Designing a nanobody against an AMP-binding enzyme

This site poses a problem of mixed chemistry. Greasy side chains, which favor burial, lie among charged ones, which need water or a polar partner, across a surface of strands and loops. The target is an AMP-binding enzyme from Mycobacterium marinum, possibly just one domain of it, and the binder is a 122-residue nanobody. All structures and binding effects here are predicted by computation, and none is measured.

Target sequence: QYLGRADEQVKIRGYRIECGEVTAALTALDGVEQAIVIARDDTPGQPRLVAYYTTTSGTRLDTTDIRTSLSQVLPPYMVPAAFIEIDQLPL

Starting nanobody: QVQLQESGGGLVQAGDSLRLSCTTSGSISLILAVGWFRQAPGEEREFGASIWSDGSTNYADSVKGRFTISRDNAKNTVYLQMNSLKAEDTAVYYCAAESVNLRNLRSYDYYWGQGTQVTVSS

The two are predicted to dock like this:
Amino acid sequence: QYLGRADEQVKIRGYRIECGEVTAALTALDGVEQAIVIARDDTPGQPRLVAYYTTTSGTRLDTTDIRTSLSQVLPPYMVPAAFIEIDQLPL
Amino acid sequence: QVQLQESGGGLVQAGDSLRLSCTTSGSISLILAVGWFRQAPGEEREFGASIWSDGSTNYADSVKGRFTISRDNAKNTVYLQMNSLKAEDTAVYYCAAESVNLRNLRSYDYYWGQGTQVTVSS
Repeated sequence: QYLGRADEQVKIRGYRIECGEVTAALTALDGVEQAIVIARDDTPGQPRLVAYYTTTSGTRLDTTDIRTSLSQVLPPYMVPAAFIEIDQLPL
Repeated sequence: QVQLQESGGGLVQAGDSLRLSCTTSGSISLILAVGWFRQAPGEEREFGASIWSDGSTNYADSVKGRFTISRDNAKNTVYLQMNSLKAEDTAVYYCAAESVNLRNLRSYDYYWGQGTQVTVSS
């Protein structure tokens, strides 16, 4: 099962972040059908937030526009480092 | 599928600078981060530096202040500028890409280049 937890909390650069709050903001955007936000530790680094999202049929979203929109409603430390569009969230 | 090609290695003298390049191709839209690792003879592969898609960077303490990672998106190329090189920096330098695993979003796929030799003589 790959659905994110609504109550997942992570610590990024000293900030405690509710992944569900980021997910909710992302799914509220026009054209976003589903989303999950995951904190990822790369092997050499500090954890980063990565957003995975699906779009409604026939919609194309520019990741720059998504980032701009989220920046209007989230503090900077909650804005994901990467946005990856996928065909469907894994079960 | 992500392919990585390193270049820029060679033989230099202590105190010299050298810039390594890593060109990425293939499924580059799935790349989250690109980094440089190194492996000296008889040692485990060691993290050096990484750069994420948002431009943020990380450095190992052993290279902070001497090495700088940067990216040219138009060329799909990540650079490692290595200044004030020491004999201890002699190693094979590997470029690596952290990529989305579409079967398990909590897992990482890593792709590695073949490495480029850097030799620093005194």

Numbering runs sequentially along each chain, without an antibody scheme. Edits always change the binder, and each mutant is built from and compared with the working design, the best so far. Because edits come in pairs, the reasons offered are inferences.

1. Problem: Leu32 in CDR1 rests on target Arg40, Val50 and Ile84, and Asp54 in CDR2 on target Ala81. Do Leu32Phe and Asp54Trp sacrifice predicted binding strength? Solution: Yes, predicted strength falls, and the starting design stays. The mutant has no reliable pose from which to read contacts. Both side chains grow, so crowding is possible at either position.

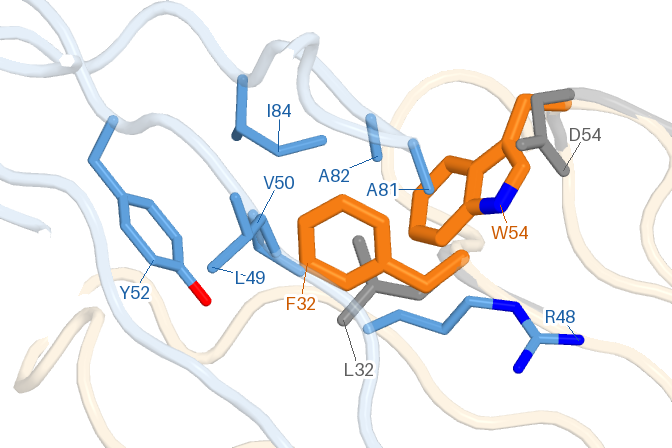
Asp54Trp and Leu32Phe are overlaid on the earlier pose near target Val50, Ala81 and Ile84, with old side chains gray, new ones orange and target residues blue. These views use one predicted model apiece and draw its polar contacts as dashes; only those that persist from model to model count as bonds in the text.

2. Problem: Asp54 lies against target Ala81, while Tyr110 in CDR3 only grazes target Asp42 and Thr43. Would Asp54Arg with Tyr110Leu strengthen the modelled grip? Solution: No, the modelled grip weakens, and the pair is dropped. The pose is uncertain, though a long, positive side chain may fit poorly where a short acid sat.

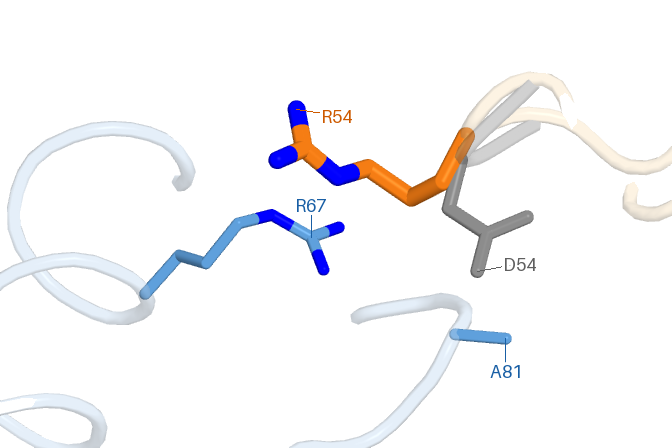
Asp54Arg is overlaid on the earlier pose near target Arg67 and Ala81.

3. Problem: Ser56 in CDR2 hydrogen-bonds to target Arg48, and Val100 in CDR3 sits on target Tyr52 and Ile84. In short, what is the expected effect of Ser56Arg and Val100Leu? Solution: They are expected to diminish binding and are not kept. No dependable pose emerges, but replacing an arginine's hydrogen-bond partner with another arginine invites repulsion.

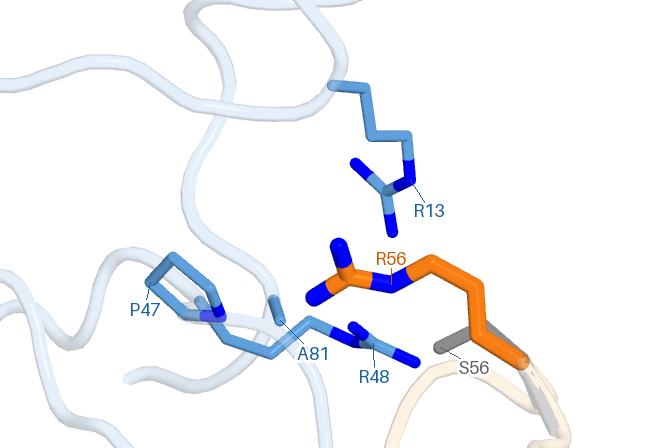
Ser56Arg is overlaid on the earlier pose near target Pro47 and Arg48.

4. Problem: Leu32 covers target Arg40, Val50 and Ile84. Tyr108 in CDR3 lies on target Arg40 and Asp41, hydrogen-bonding to the latter's backbone. Do Leu32Phe and Tyr108Gln sacrifice predicted strength? Solution: No, predicted strength improves, and this becomes the working design. Phe32 leans on target Arg40, while Gln108 hydrogen-bonds to that arginine and touches target Asp42. Binder Ser53 gains contact with target Ala82, although binder Glu98 loses its salt bridge to target Arg40. An aromatic ring may suit the arginine's flat, charged end. Since Phe32 is tolerated here, Trp54 is the likelier liability in mutant 1.

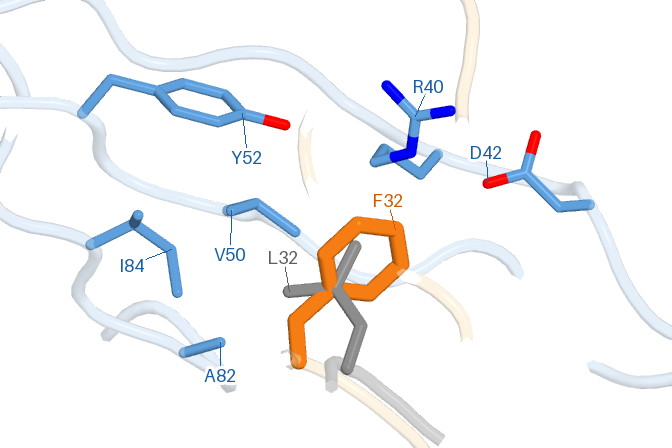
Leu32Phe is shown with target Arg40, Val50 and Ile84.

5. Problem: Asp54 now both touches target Ala81 and shares a backbone-to-backbone hydrogen bond with it. Tyr110 skims target Asp42 and Thr43. Would Asp54Pro with Tyr110Phe tighten the modelled grip? Solution: No, the modelled grip weakens greatly, and the working design stands. The pose is unresolved. Proline lacks a backbone NH and restricts the loop, either of which could disrupt the pairing.

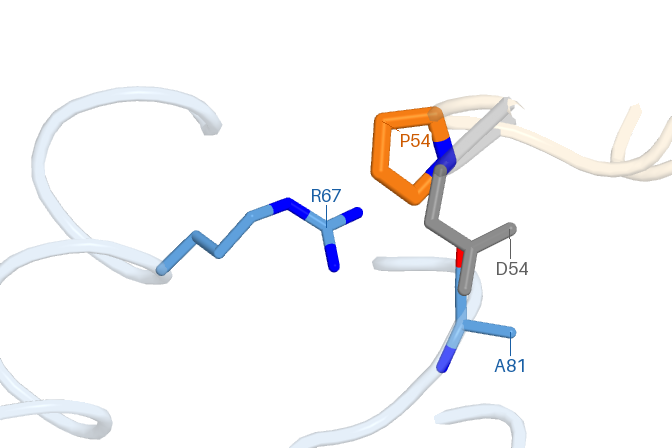
Asp54Pro is overlaid on the earlier pose near target Arg67 and Ala81.

6. Problem: Leu30 in CDR1 brushes target Ile84, Glu85 and Ile86, and Trp52 in CDR2 presses on target Arg48 and Val50. What effect is expected from Leu30Asn and Trp52Thr? Solution: Binding is expected to diminish, so neither edit is kept. The mutant cannot be placed with confidence, but threonine probably leaves much of the surface under the tryptophan ring uncovered.

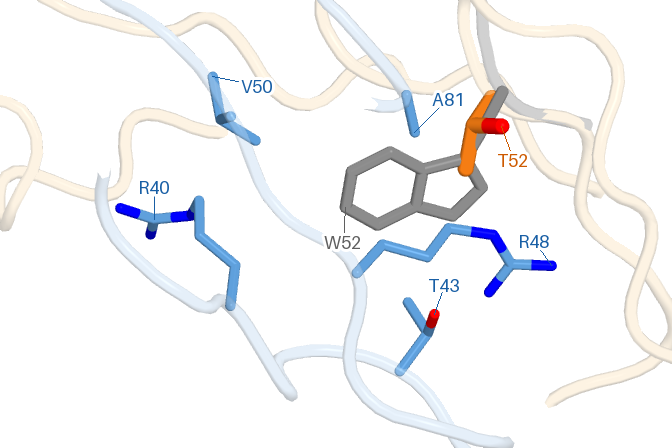
Trp52Thr is overlaid on the earlier pose near target Arg40, Arg48 and Val50.

7. Problem: Asn58 in CDR2 hydrogen-bonds to target Arg48 and the backbone of target Pro44. Arg106 in CDR3 touches target Tyr2 and Ile38, forms a salt bridge with target Glu8 and makes a backbone hydrogen bond to target Arg40. Do Asn58Asp and Arg106Tyr cost predicted strength? Solution: No, predicted strength improves, and both edits are carried forward. Asp58 forms a salt bridge with target Arg48, touches target Gly45 and hydrogen-bonds to the backbone of target Gln46. Tyr106 settles on target Gly4, Arg5 and Ile38. Binder Phe32 also reaches target Val50, and framework Phe37 meets target Pro44. The new charge pair and ring packing plausibly outweigh the lost bridge to Glu8.

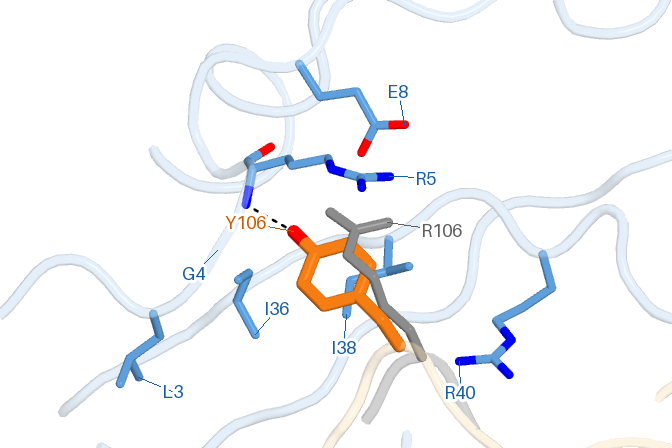
Arg106Tyr is shown with target Gly4, Arg5, Glu8 and Ile38.

8. Problem: Asp58 engages target Gly45, Gln46 and Arg48, and Leu102 in CDR3 touches target Ile86. Would Asp58Gly with Leu102Met strengthen the modelled grip? Solution: No, the modelled grip loosens, and the pair is set aside. Met102 keeps its contact, but Gly58 hardly reaches target Gln46 and Arg48. The missing salt bridge is the likelier cause.

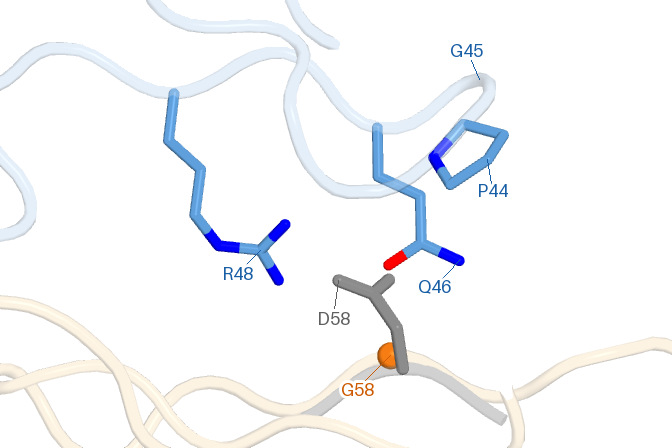
Asp58Gly is shown with target Gly45, Gln46 and Arg48.

9. Problem: Arg103 in CDR3 grazes target Pro90, and Tyr106 lies across target Gly4, Arg5 and Ile38. Briefly, what should Arg103Ala and Tyr106Asp do to binding? Solution: They are expected to diminish it, leaving the working design unchanged. Ala103 has no lasting contact, and Asp106 only skims target Tyr2, Ile38 and Arg40. A short acid probably cannot replace a ring against isoleucine.

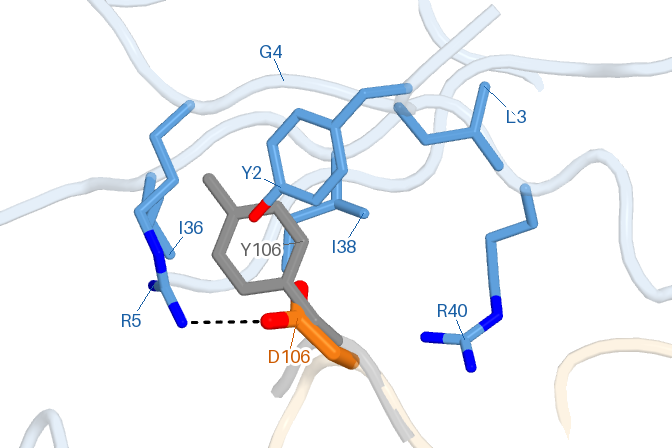
Tyr106Asp is shown with target Tyr2, Ile38 and Arg40.

10. Problem: Trp52 spans target Arg40, Thr43, Arg48 and Val50, and Asp58 pairs with that same Arg48. Do Trp52Arg and Asp58Gln sacrifice predicted strength? Solution: Yes, the predicted loss is large, and both are discarded. No trustworthy pose is found. Together the edits remove a negative charge and add a positive one beside target arginines, which is probably repulsive.

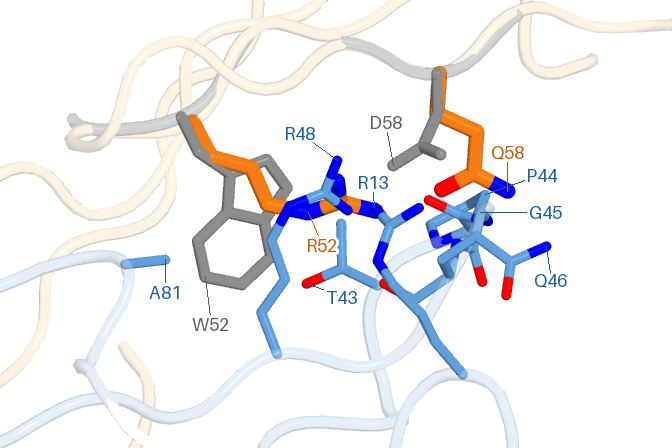
Trp52Arg and Asp58Gln are overlaid on the earlier pose near target Thr43, Gln46 and Arg48.

11. Problem: Asp54 holds target Ala81 through packing and a backbone hydrogen bond, and Ser56 hydrogen-bonds to target Arg48. Would Asp54Asn with Ser56Thr improve the modelled grip? Solution: No, the modelled grip is far weaker, and the working design remains. Asn54 preserves its contacts, but Thr56 merely rests against target Arg48, and binder Asp58 loses target Gly45 and Gln46. The added methyl group may disturb this polar network, and the lost charge may also matter.

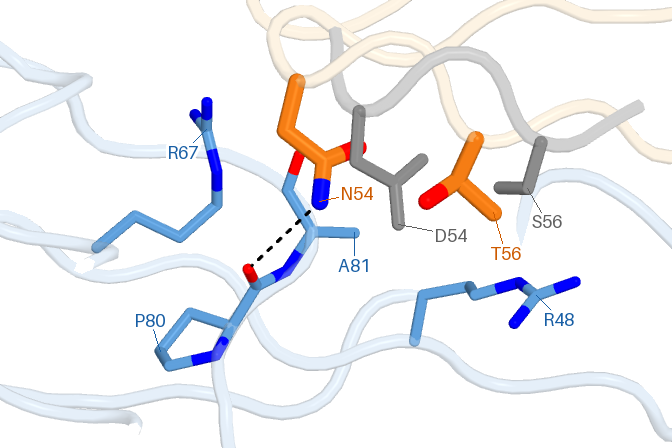
Asp54Asn and Ser56Thr are shown with target Arg48, Arg67 and Ala81.

12. Problem: Phe32 rests on target Arg40 and Val50, and Asp58 engages target Gly45, Gln46 and Arg48. What is the expected effect of Phe32Leu and Asp58Tyr? Solution: Binding is expected to diminish sharply, so neither is adopted. Leu32 keeps those contacts and adds target Ile84. Tyr58 lies against target Gln46 and hydrogen-bonds to target Arg48, but the salt bridge is gone, as is binder Thr57's backbone bond to that arginine. A neutral hydrogen bond seems a poor substitute for the charge pair.

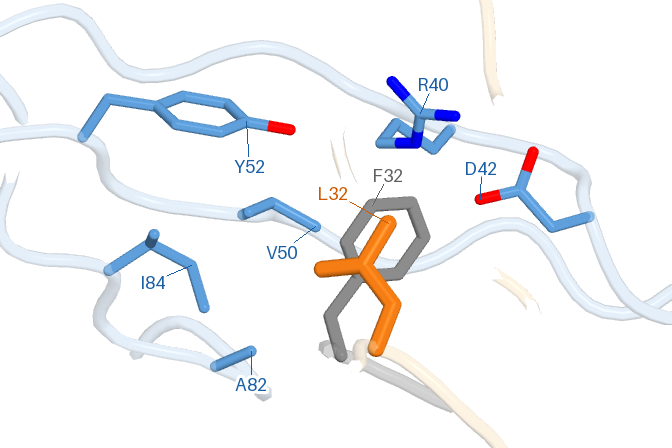
Phe32Leu is shown with target Arg40, Val50 and Ile84.

13. Problem: Leu30 skirts target Ile84 through Ile86, and Phe32 covers target Arg40 and Val50. Do Leu30Asn and Phe32Ile sacrifice predicted strength? Solution: Yes, predicted strength drops steeply, and the pair is rejected. Asn30 finds no steady partner, and Ile32 touches only target Ile84. Binder Ser53 and Thr57 lose contacts too, so a smaller, branched residue at 32 may seat the neighboring loop less well.

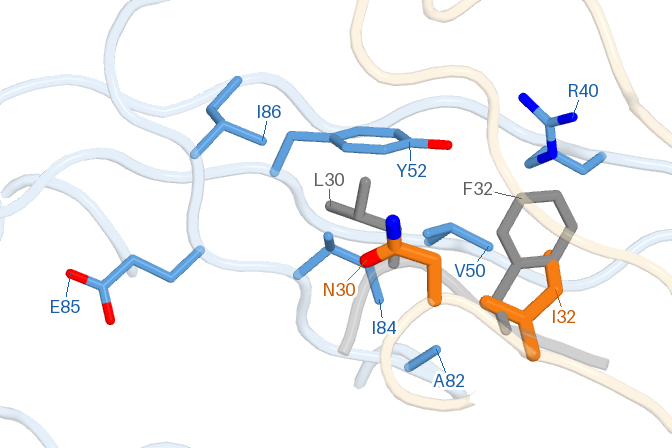
Phe32Ile and Leu30Asn are shown with target Arg40, Val50, Ile84 and Ile86.

14. Problem: Leu30 lightly touches target Ile84 through Ile86, and Asp54 is backbone-bonded to target Ala81. Would Leu30Phe with Asp54Asn strengthen the modelled grip? Solution: No, the modelled grip weakens, and the working design holds. Phe30 gains packing on target Ile84 and Asn54 retains its contacts, so the contacts do not explain the loss. As in mutant 11, removing a negative charge near an arginine-rich surface may contribute.

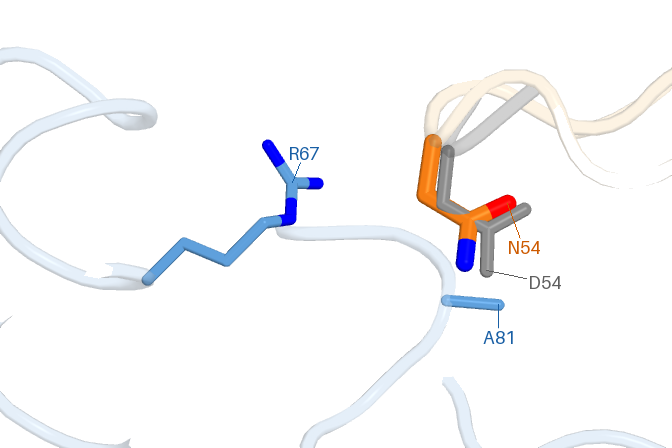
Asp54Asn is shown with target Arg67 and Ala81.

15. Problem: Trp52 contacts target Arg40, Thr43, Arg48 and Val50. Glu98 in CDR3 hydrogen-bonds to target Thr43 but sits near the like charge of target Asp42. In short, what is expected of Trp52Tyr and Glu98Ser? Solution: They are expected to diminish binding greatly and are dropped. No pose is convincing. Even tyrosine may be too small to replace tryptophan, though the Glu98 edit could share the blame.

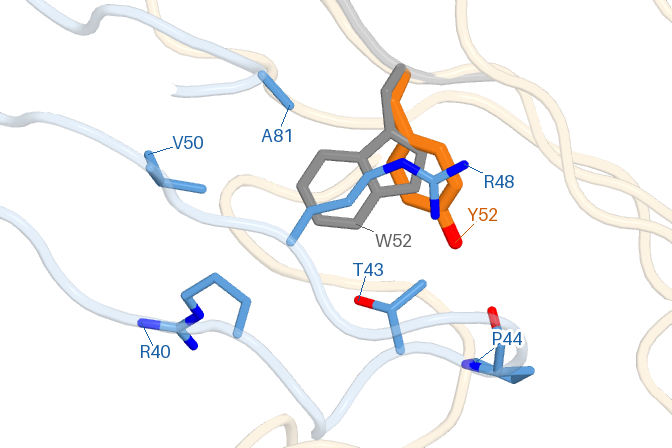
Trp52Tyr is overlaid on the earlier pose near target Arg40, Thr43, Arg48 and Val50.

16. Problem: Ser29 in CDR1 grazes target Ile84, and Phe32 lies on target Arg40 and Val50. Do Ser29Phe and Phe32Arg cost predicted strength? Solution: Yes, the predicted cost is large, and neither is retained. The placement is uncertain, but Arg32 would bring positive charge against an arginine and a greasy valine, a likely mismatch with both.

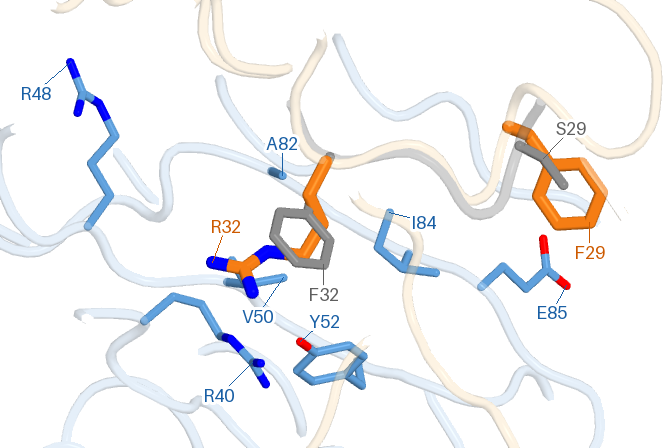
Phe32Arg and Ser29Phe are overlaid on the earlier pose near target Arg40, Val50 and Ile84.

17. Problem: Phe32 touches target Arg40 and Val50, and Asp58 bridges to target Arg48 while bonding to the backbone of target Gln46. Would Phe32Ile with Asp58Asn tighten the modelled grip? Solution: No, the modelled grip slackens, and the working design stays. Ile32 meets target Arg40 and Ile84 but misses Val50, and Asn58 only brushes its neighbors. Asparagine nearly matches aspartate in shape, which suggests that charge matters at 58, although the edit is not tested alone.

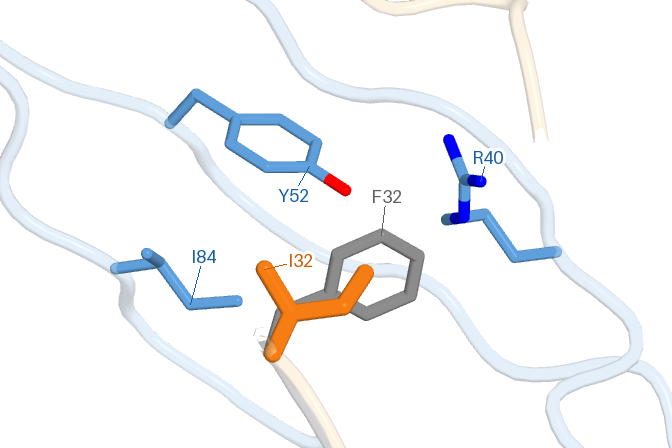
Phe32Ile is shown near target Arg40, Tyr52 and Ile84, with the old binder overlaid on the new pose.

18. Problem: Val100 sits on target Tyr52 and Ile84, and Gln108 hydrogen-bonds to target Arg40. What is the expected effect of Val100Pro and Gln108Tyr? Solution: They are expected to enhance binding greatly, and this becomes the working design. Pro100 keeps the same partners and may stiffen CDR3. The restored Tyr108 spreads over target Arg40, Asp42 and Thr43 and hydrogen-bonds to the Asp42 backbone. Binder Tyr106 gains a backbone bond to target Arg40, and binder Glu98 is no longer close to target Asp42. Rigidity, broader packing and less repulsion could all contribute.

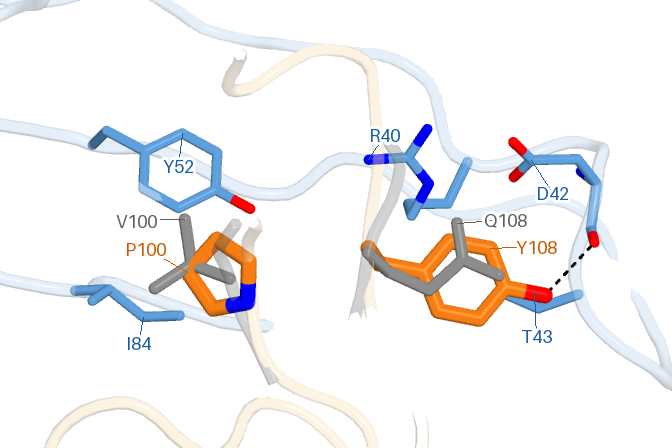
Gln108Tyr and Val100Pro are shown with target Arg40, Asp42, Thr43, Tyr52 and Ile84.

19. Problem: Tyr106 now rests on target Ile36 and Ile38, its backbone bonded to target Arg40, and Tyr110 grazes target Pro44. Do Tyr106Met and Tyr110Val sacrifice predicted strength? Solution: Yes, predicted strength falls sharply, and both are discarded. Met106 keeps the backbone bond and touches target Leu3 and Ile38, while Val110 has no stable contact. Binder Tyr108 loses its packing on target Arg40 and its bond to target Asp42, and binder Glu98 again approaches that acid. Either lost ring may have helped to position CDR3.

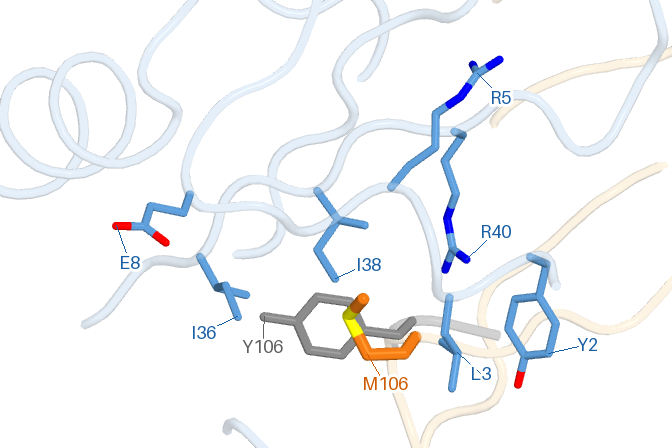
Tyr106Met is shown with target Leu3, Ile36, Ile38 and Arg40.

The best design overall is mutant 18, which carries Leu32Phe, Asn58Asp, Val100Pro and Arg106Tyr, with the original tyrosine back at 108. It is predicted to bind far better than the starting nanobody, with a confidently modelled interface.

Final nanobody: QVQLQESGGGLVQAGDSLRLSCTTSGSISLIFAVGWFRQAPGEEREFGASIWSDGSTDYADSVKGRFTISRDNAKNTVYLQMNSLKAEDTAVYYCAAESPNLRNLYSYDYYWGQGTQVTVSS

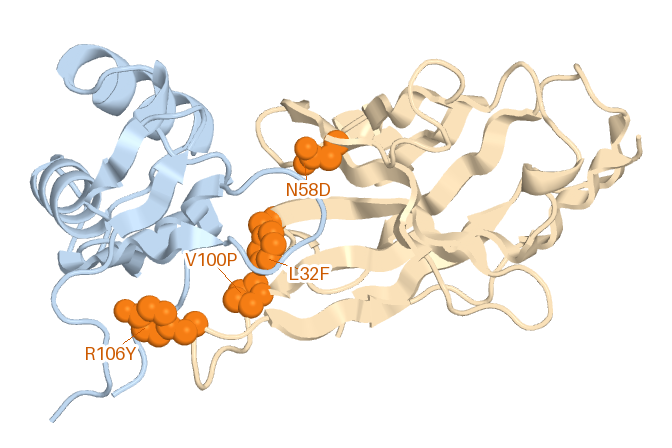
The whole final complex shows the target in pale blue and the binder in pale orange, with side chains that differ from the start as orange spheres.

For this target, the predictions favor aromatic rings around Arg40 and polar partners for Arg48. Binder Phe32, Trp52 and Tyr108 surround target Arg40, with the first two also covering target Val50. Target Arg48 is best served by a short acid at binder position 58 and a small hydroxyl at 56. Aspartate is preferred at binder position 54, whose backbone pairs with target Ala81.

The greasy patches favor compact or aromatic cover: binder Pro100 on target Tyr52 and Ile84, and binder Tyr106 on target Ile36 and Ile38. Binder Leu105 also lies on target Tyr52, Ile86 and Pro90, and framework Phe37 and Phe47 on target Pro44, though these positions are never varied.

The predictions disfavor arginine at binder positions 32, 52, 54 and 56, removing the acids at 54 and 58, and replacing the rings at 32, 52 and 106. Even the lightly engaged Leu30 and Tyr110 are replaced only in mutants that fare worse. Each of these preferences rests on paired edits and remains to be tested by experiment.